The target was phospholipase A2 OS2 from Oxyuranus scutellatus scutellatus.

Target sequence (residues unprefixed): NLAQFGFMIRCANGGSRSPLDYTDYGCYCGKGGRGTPVDDLDRCCQVHDECYGEAEKRLGCSPFVTLYSWKCYGKAPSCNTKTDCQRFVCNCDAKAAECFARSPYQKKNWNINTKARCK

Starting antibody Fv (heavy chain H: and light chain L:, each numbered sequentially): VH: QVQLVQSGAEVKKPGSSVKVSCKASGGIFSDDTISWVRQAPGQGLEYLGYILPRYSYTNYNEKFKGRVTITADKSTSTAYMELSSLRSEDTAVYYCARTLLNRRYLLLSLAVWGQGTMVTVSS VL: DVVMTQSPLSLPVTLGQPASISCRSSQSDPSLLPFIVLNWFQQRPGQSPRRLIYKFSNRDSGVPDRFSGSGSGTDFTLKISRVEAEDVGVYYCMQELLTTATFGQGTKLEIK

Folding the sequences together gives this model.
């Protein structure tokens, strides 16, 4: 679920950045979006949105609230989960957490004017 | 243009139930988080719980678990809060509040509030 | 059980002077502190609450810039740089943590 995703984000970045920093970034990091991603981090969010969309559409999952089993090994989130929905959503979150960790965070892309810039 | 309009005031007897409605306009209802908060006369704000209409998923404040039921009807963009086994201390104004669902971290935020519904429980 | 403690509970202020309201969370688990989110609300007499500040320091649209939020961890502050007559009301902090919301007791701001 989204609380577990927050812990995964901290796993992958070693606690260096709060999960809250990704809640209003670029065109995609937040409440969903449109347009061209503004940077690599924003593209991670676009891919995460698409992954959740596939979970909902193809598997009938509820990604925001699906409780899965996972562990943090070093800075590597690892899914340990049994059902198709749990595994799929956990993988969406693990891939996104790792993508966030390797992508530069540009403060100028926090809280942008999405109506003007995300067409 | 995002608005929440609640049902009118109610007077109830102890032991009965009340169901308050909260109609949303503007935005896409299934992308909302709808929360319920109450305020007894002269008192502060108290959180009851929320619903994600997208999944019909609910989460309740532990204090009210078992007495509160929150539902949503996506076809009418309306959320409902039902409180059962009413007592005089349940006399309060009941508010709904909304915010958009965040795909990175679930936030209640309570960005937009309804006008409130007075529920009076008296014998 | 988390308790949000506001100080002061009653705040008489001379018109045009600054005001400051503190809010402290009783959350003690260090692993949860990074996930605390703090919001501020204003309730004018006879009205519904209105969100002023979300996620610590972000002002909502239409909120005057004389309102500012700050703080981190478990200690948070709402400041009004110059109190105006329309600022009379009750101010609440609200902690969000893992989809659980807890309000402070409220601070009643009055013009003296």
């Amino acid at each position: 679920n989204l609380a577990q995703f927050g812990f995964m984000i901290r796993c992958a970045n070693g606690g260096s950045r709060s999960p809250l920093d990704y809640t209003d970034y670029g065109c995609y990091c937040g409440k969903g979006g449109r347009g061209t991603p503004v940077d690599d981090l924003d593209r991670c969010c676009q891919v995460h949105d698409e992954c959740y969309g596939e979970a909902e559409k193809r598997l009938g999952c509820s990604p925001f609230v699906t409780l899965y089993s996972w562990k943090c090994y070093g800075k590597a989130p690892s899914c340990n989960t049994k059902t198709d929905c749990q595994r799929f959503v956990c993988n969406c979150d693990a891939k996104a957490a790792e993508c966030f960790a390797r992508s530069p965070y540009q403060k100028k892309n926090w809280n942008i004017n999405t109506k003007a810039r995300c067409k | 243009q995002v608005q929440l309009v609640q049902s009118g005031a109610e007077v109830k007897k102890p032991g009965s139930s009340v169901k308050v409605s909260c109609k949303a306009s503007g935005g896409i209802f299934s992308d909302d988080t709808i929360s319920w908060v109450r305020q007894a006369p002269g008192q502060g704000l108290e959180y009851l719980g929320y619903i994600l209409p997208r999944y019909s998923y609910t989460n309740y404040n532990e204090k009210f678990k078992g007495r509160v039921t929150i539902t949503a009807d996506k076809s009418t963009s309306t959320a409902y809060m039902e409180l059962s086994s009413l007592r005089s201390e349940d006399t309060a104004v009941y508010y709904c509040a909304r915010t958009l669902l965040n795909r990175r971290y679930l936030l209640l935020s309570l960005a937009v509030w309804g006008q409130g519904t007075m529920v009076t429980v008296s014998s | 059980d988390v308790v949000m403690t506001q100080s002061p509970l009653s705040l008489p202020v001379t018109l045009g002077q600054p005001a400051s309201i503190s809010c402290r969370s009783s959350q003690s688990d260090p692993s949860l502190l990074p996930f605390i989110v703090l919001n501020w609300f204003q309730q004018r007499p006879g009205q519904s609450p209105r969100r002023l500040i979300y996620k610590f320091s972000n002002r909502d649209s239409g909120v005057p810039d004389r309102f500012s939020g700050s703080g981190s961890g478990t200690d948070f502050t709402l400041k009004i740089s110059r109190v105006e007559a329309e600022d009379v009301g009750v101010y609440y902090c609200m902690q969000e943590l893992l989809t659980t919301a807890t309000f402070g007791q409220g601070t009643k701001l009055e013009i003296k």

All structures here, and all gains, losses and ties in binding, were computed rather than measured.

## Mutant 1: H:Leu52 and H:Tyr55

H:L52T with H:Y55R was predicted to bind far more loosely than the starting design, which remained the baseline. H:Tyr55 had hydrogen-bonded to Glu56 and lain against Ser62, Pro63 and Phe64, while H:Leu52 had grazed Val65. The mutant could not be placed reliably on the target. Losing the tyrosine was a plausible cause, but the changes were not separated.

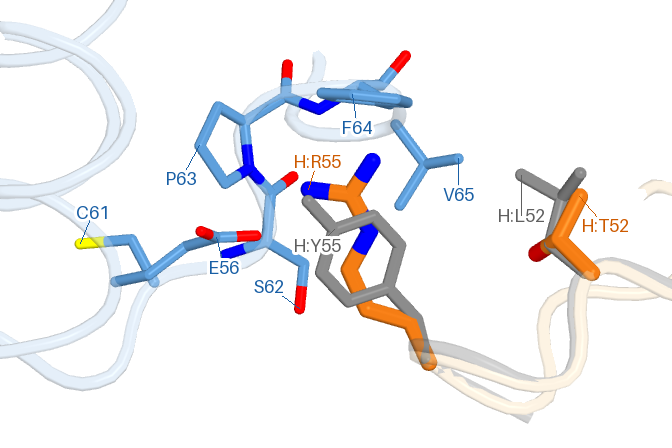
H:L52T and H:Y55R laid onto the baseline pose near Glu56, Phe64 and Val65, with old side chains gray, new ones orange and target residues blue. Only one of the repeated predictions is pictured each time, with dashes for its possible hydrogen bonds; a bond that most other predictions lack is treated as absent in the text.

## Mutant 2: H:Tyr105

The predicted effect of H:Y105K on affinity was detrimental, and it was dropped. Tyrosine had rested on Leu20, whereas lysine met Thr23, and H:Asn102 lost its hydrogen bond to the Thr23 backbone. A charged side chain probably suited the nonpolar Leu20 surface poorly.

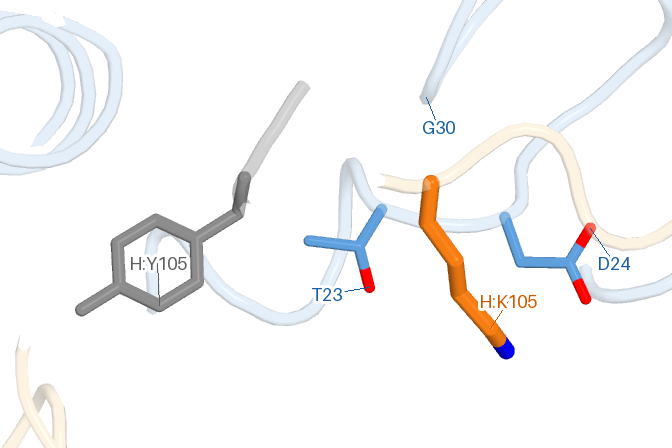
H:Y105K near Thr23, Asp24 and Gly30, with the old binder laid onto the new pose.

## Mutant 3: H:Tyr57, H:Leu110 and L:Leu98

With H:Y57H, H:L110F and L:L98F present, modelled binding appeared unaffected, so the baseline stood. H:His57 kept the contact with Val65, and neither residue at H:110 engaged the target steadily. L:Phe98 settled against Ala3 and Phe7, which leucine had only brushed, while H:Leu100 left Lys31.

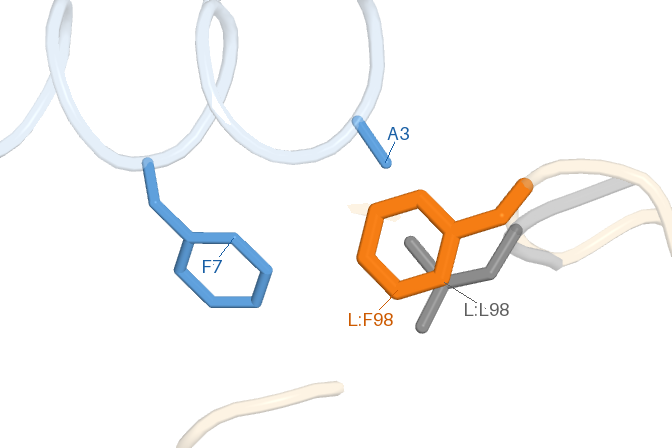
L:L98F beside Ala3 and Phe7.

## Mutant 4: H:Arg104

Against the baseline, the H:R104I mutant was predicted to bind tighter, and it was carried forward. Arginine had formed a salt bridge with Asp49 and hydrogen bonds to His48 and the Tyr28 and Cys45 backbones. Isoleucine gave these up and nestled among Phe5, Tyr22, Thr23 and Phe100. Burying a charge means stripping away its water, and arginine's polar bonds may not have repaid that cost.

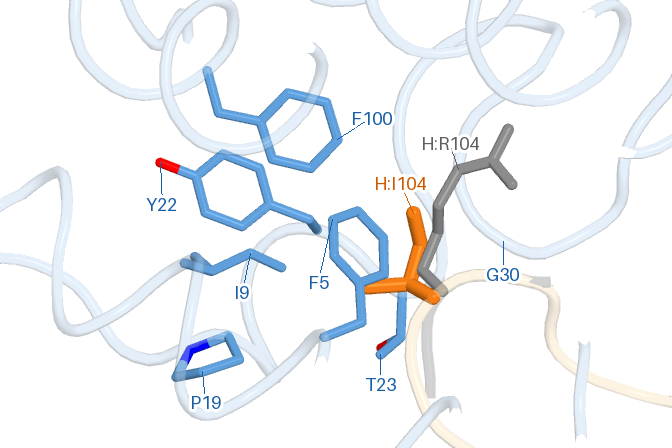
H:R104I among Phe5, Tyr22, Thr23 and Phe100.

## Mutant 5: H:Tyr105 and L:Asn58

Taken together, H:Y105M and L:N58I appeared to favor binding in the prediction, and both joined the baseline. Methionine kept Leu20 and exchanged Ala3 for Pro19, while H:Ile104 lost Phe5. Position L:58 only skimmed Trp110 before and after. A flexible nonpolar chain may have fitted Pro19 and Leu20 better, although neither change could be credited alone.

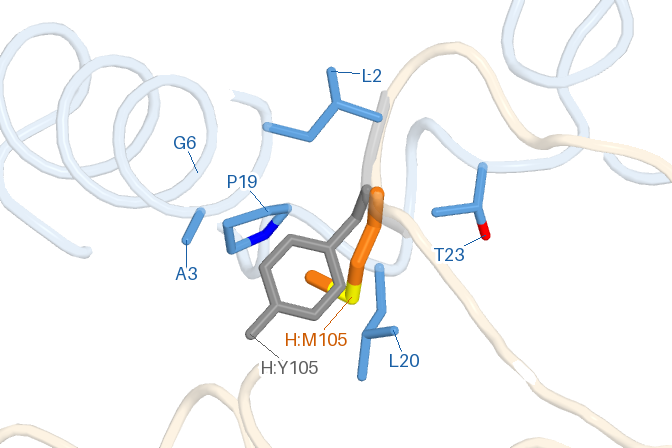
H:Y105M near Ala3, Pro19 and Leu20.

## Mutant 6: H:Arg103 and L:Lys55

H:R103W with L:K55F was computed as probably looser than the baseline and was set aside. Tryptophan reached His48 but lost arginine's backbone hydrogen bond with Gly30 and its contacts with Gly32 and Phe64. L:Phe55 leaned on Leu20 instead of hydrogen-bonding to Thr23. The pose shifted and H:Asn102 also lost its bond to Thr23, suggesting that added bulk had disturbed a polar network.

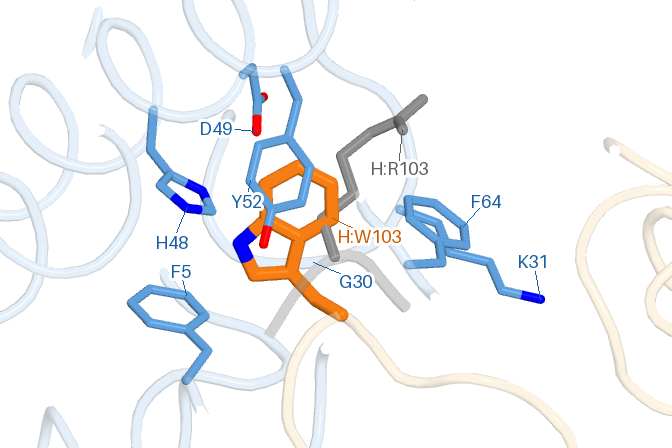
H:R103W near Gly30, His48 and Phe64.

## Mutant 7: H:Arg54 and H:Asn102

The expected effect of H:R54H with H:N102V on affinity was strongly detrimental, and neither was kept. The salt bridge from H:Arg54 to Glu56 became a hydrogen bond. H:Val102 still touched Thr23 and Gly30 but, lacking asparagine's amide, no longer bonded to the Thr23 backbone. Either polar loss could have mattered.

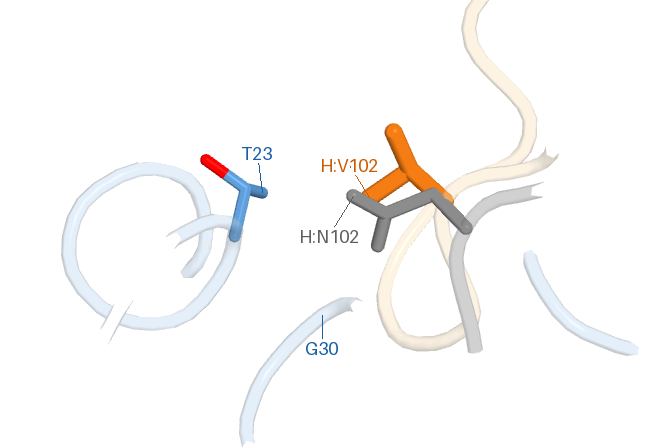
H:N102V beside Thr23 and Gly30.

## Mutant 8: H:Arg54, H:Arg103 and H:Met105

In the presence of H:R54Y, H:R103N and H:M105I, predicted binding was greatly diminished, and the baseline stayed. H:Asn103 added hydrogen bonds to Asp49 and the Tyr28 and Gly30 backbones, and H:Ile105 gained Thr23. However, H:Tyr54 offered Glu56 a hydrogen bond in place of the salt bridge. That loss, shared with mutant 7, suggested that the charge pair mattered.

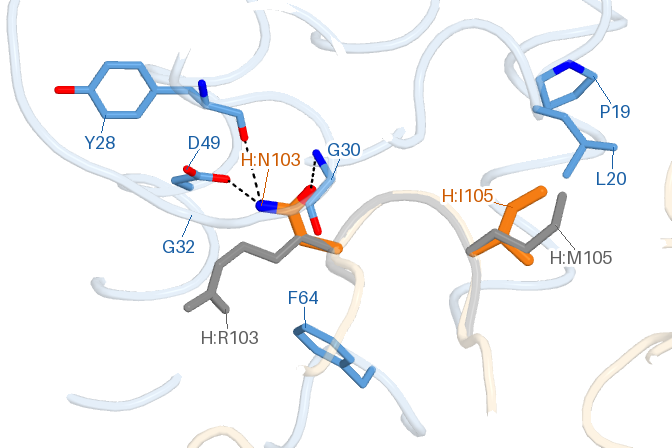
H:R103N and H:M105I with Pro19, Leu20, Tyr28, Gly30 and Asp49.

## Mutant 9: H:Leu106

Compared with the baseline, the H:L106D mutant was predicted to bind much more weakly and was discarded. Leucine had lain against Leu2, whereas aspartate found no steady partner, and L:Val37 lost Leu20. An unpaired charge near nonpolar surface was a likely cost.

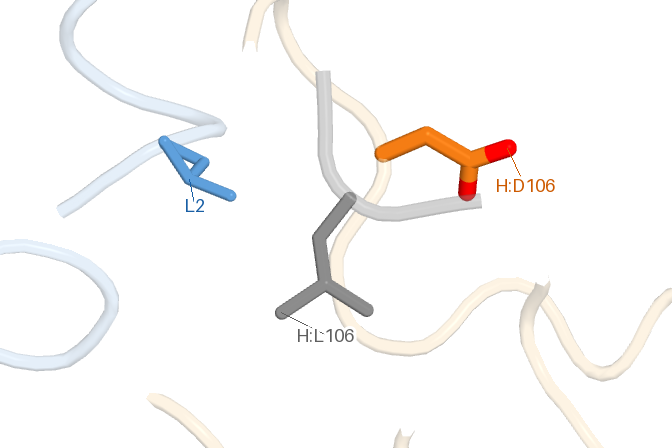
H:L106D near Leu2.

## Mutant 10: H:Ile104

Taken on its own, H:I104L was predicted to disfavor binding, so isoleucine stayed. Leucine kept Tyr22 and Phe100 and gained Phe5, but both it and H:Asn102 lost their packing against Thr23. Since the two side chains are isomers, the position of the branch probably mattered.

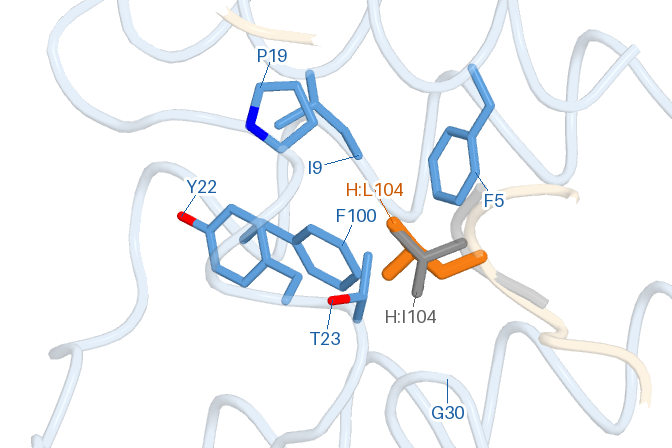
H:I104L among Phe5, Tyr22, Thr23 and Phe100.

## Mutant 11: L:Pro34

L:P34D was computed as probably indistinguishable from the baseline and was not retained. Proline had rested against Arg10, while aspartate formed a salt bridge with it and a backbone hydrogen bond to Ser18. Competition from water may have left these bonds worth little, and H:Asn102 also lost packing against Thr23.

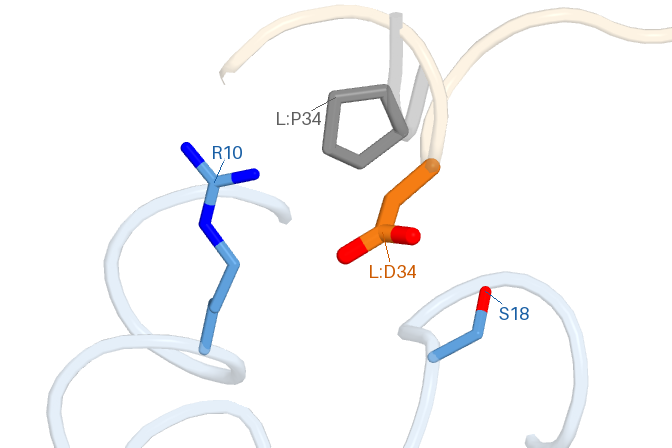
L:P34D beside Arg10 and Ser18.

## Mutant 12: H:Tyr55 and H:Asn102

The predicted effect of H:Y55K with H:N102F on affinity was severely detrimental, and both were dropped. The original residues had hydrogen-bonded to Glu56 and the Thr23 backbone, respectively. As in mutant 1, which also put a positive charge at H:55, no dependable pose emerged, so new contacts could not be read.

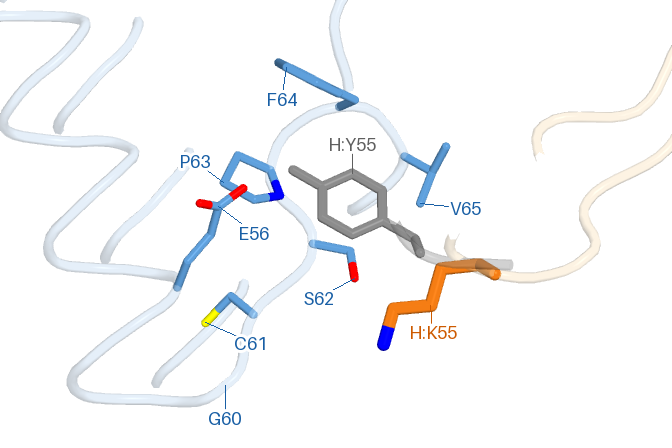
H:Y55K near Glu56, Ser62, Pro63 and Phe64.

## Mutant 13: H:Tyr57 and L:Ser31

With H:Y57H and L:S31D in place, modelled binding appeared unchanged, and the baseline was kept. Histidine again preserved the Val65 contact, and L:Asp31, like serine, hardly reached Phe7. Both positions seemed to tolerate these changes.

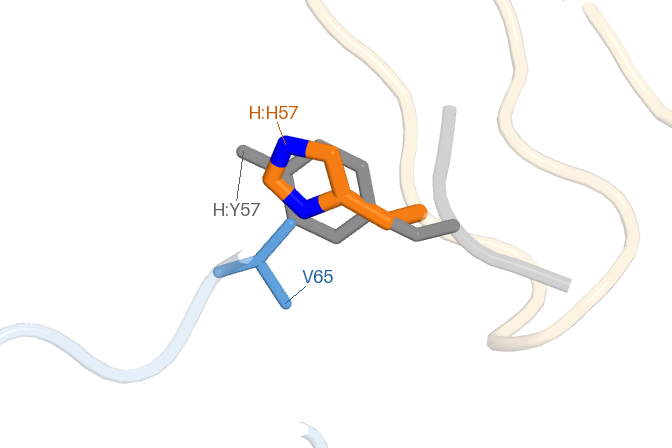
H:Y57H beside Val65.

## Mutant 14: H:Ser56, H:Thr99 and L:Glu96

Against the baseline, the mutant carrying H:S56G, H:T99E and L:E96V was predicted to bind tighter, and all three were adopted. None touched the target steadily before or after, so their own contacts did not explain the result. Elsewhere, H:Arg54 gained Phe64, H:Tyr55 gained Val65 and L:Leu98 gained Ala3, while H:Leu106 lost Leu2. The loops may have settled differently.

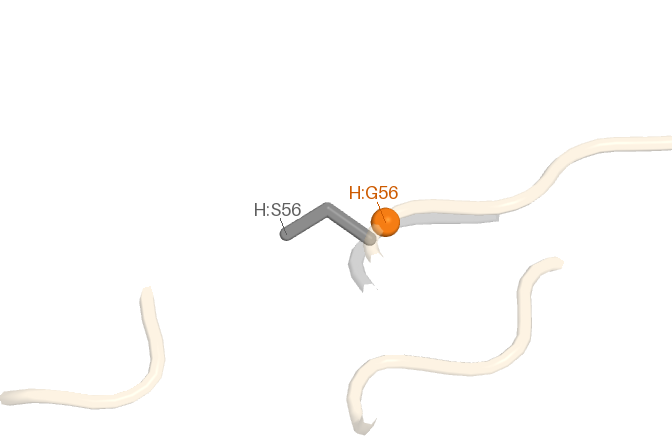
H:S56G, with no target residue close enough to be drawn.

## What the predictions favored

Mutant 14 was the best overall and was predicted to bind far better than the start. It carried H:S56G, H:T99E, H:R104I, H:Y105M, L:N58I and L:E96V.

Final sequence: VH: QVQLVQSGAEVKKPGSSVKVSCKASGGIFSDDTISWVRQAPGQGLEYLGYILPRYGYTNYNEKFKGRVTITADKSTSTAYMELSSLRSEDTAVYYCARELLNRIMLLLSLAVWGQGTMVTVSS VL: DVVMTQSPLSLPVTLGQPASISCRSSQSDPSLLPFIVLNWFQQRPGQSPRRLIYKFSIRDSGVPDRFSGSGSGTDFTLKISRVEAEDVGVYYCMQVLLTTATFGQGTKLEIK

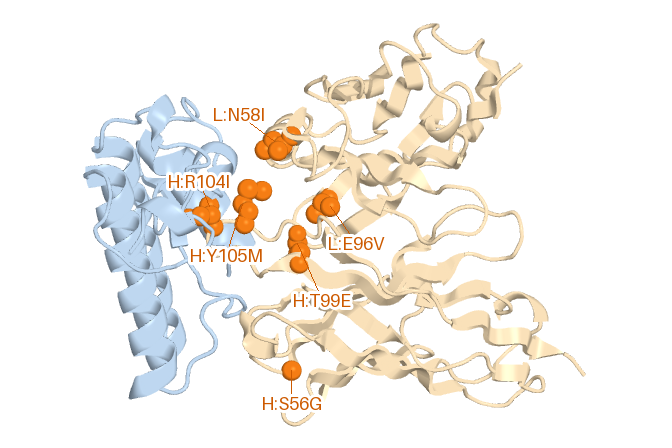
The final complex, with the target pale blue, the binder pale orange and side chains differing from the start as orange spheres.

The predictions favored nonpolar side chains in the third heavy-chain loop: isoleucine at H:104 against Tyr22, Thr23 and Phe100, leucine over aspartate at H:106 and, less certainly, methionine at H:105 against Pro19 and Leu20. The light chain added nonpolar contacts that were never varied, with L:Phe35 on Phe7 and Pro19, and L:Val37 and L:Phe56 on Leu20.

Around these, combined changes supported keeping a positive H:Arg54 for Glu56, an aromatic H:Tyr55 for Glu56 and Phe64, the hydrogen-bonding H:Asn102 and L:Lys55 for Thr23, and H:Arg103 along Gly30. The predictions argued against the charges tried at H:104 to H:106, against leucine at H:104, and against trading these polar anchors for bulky rings.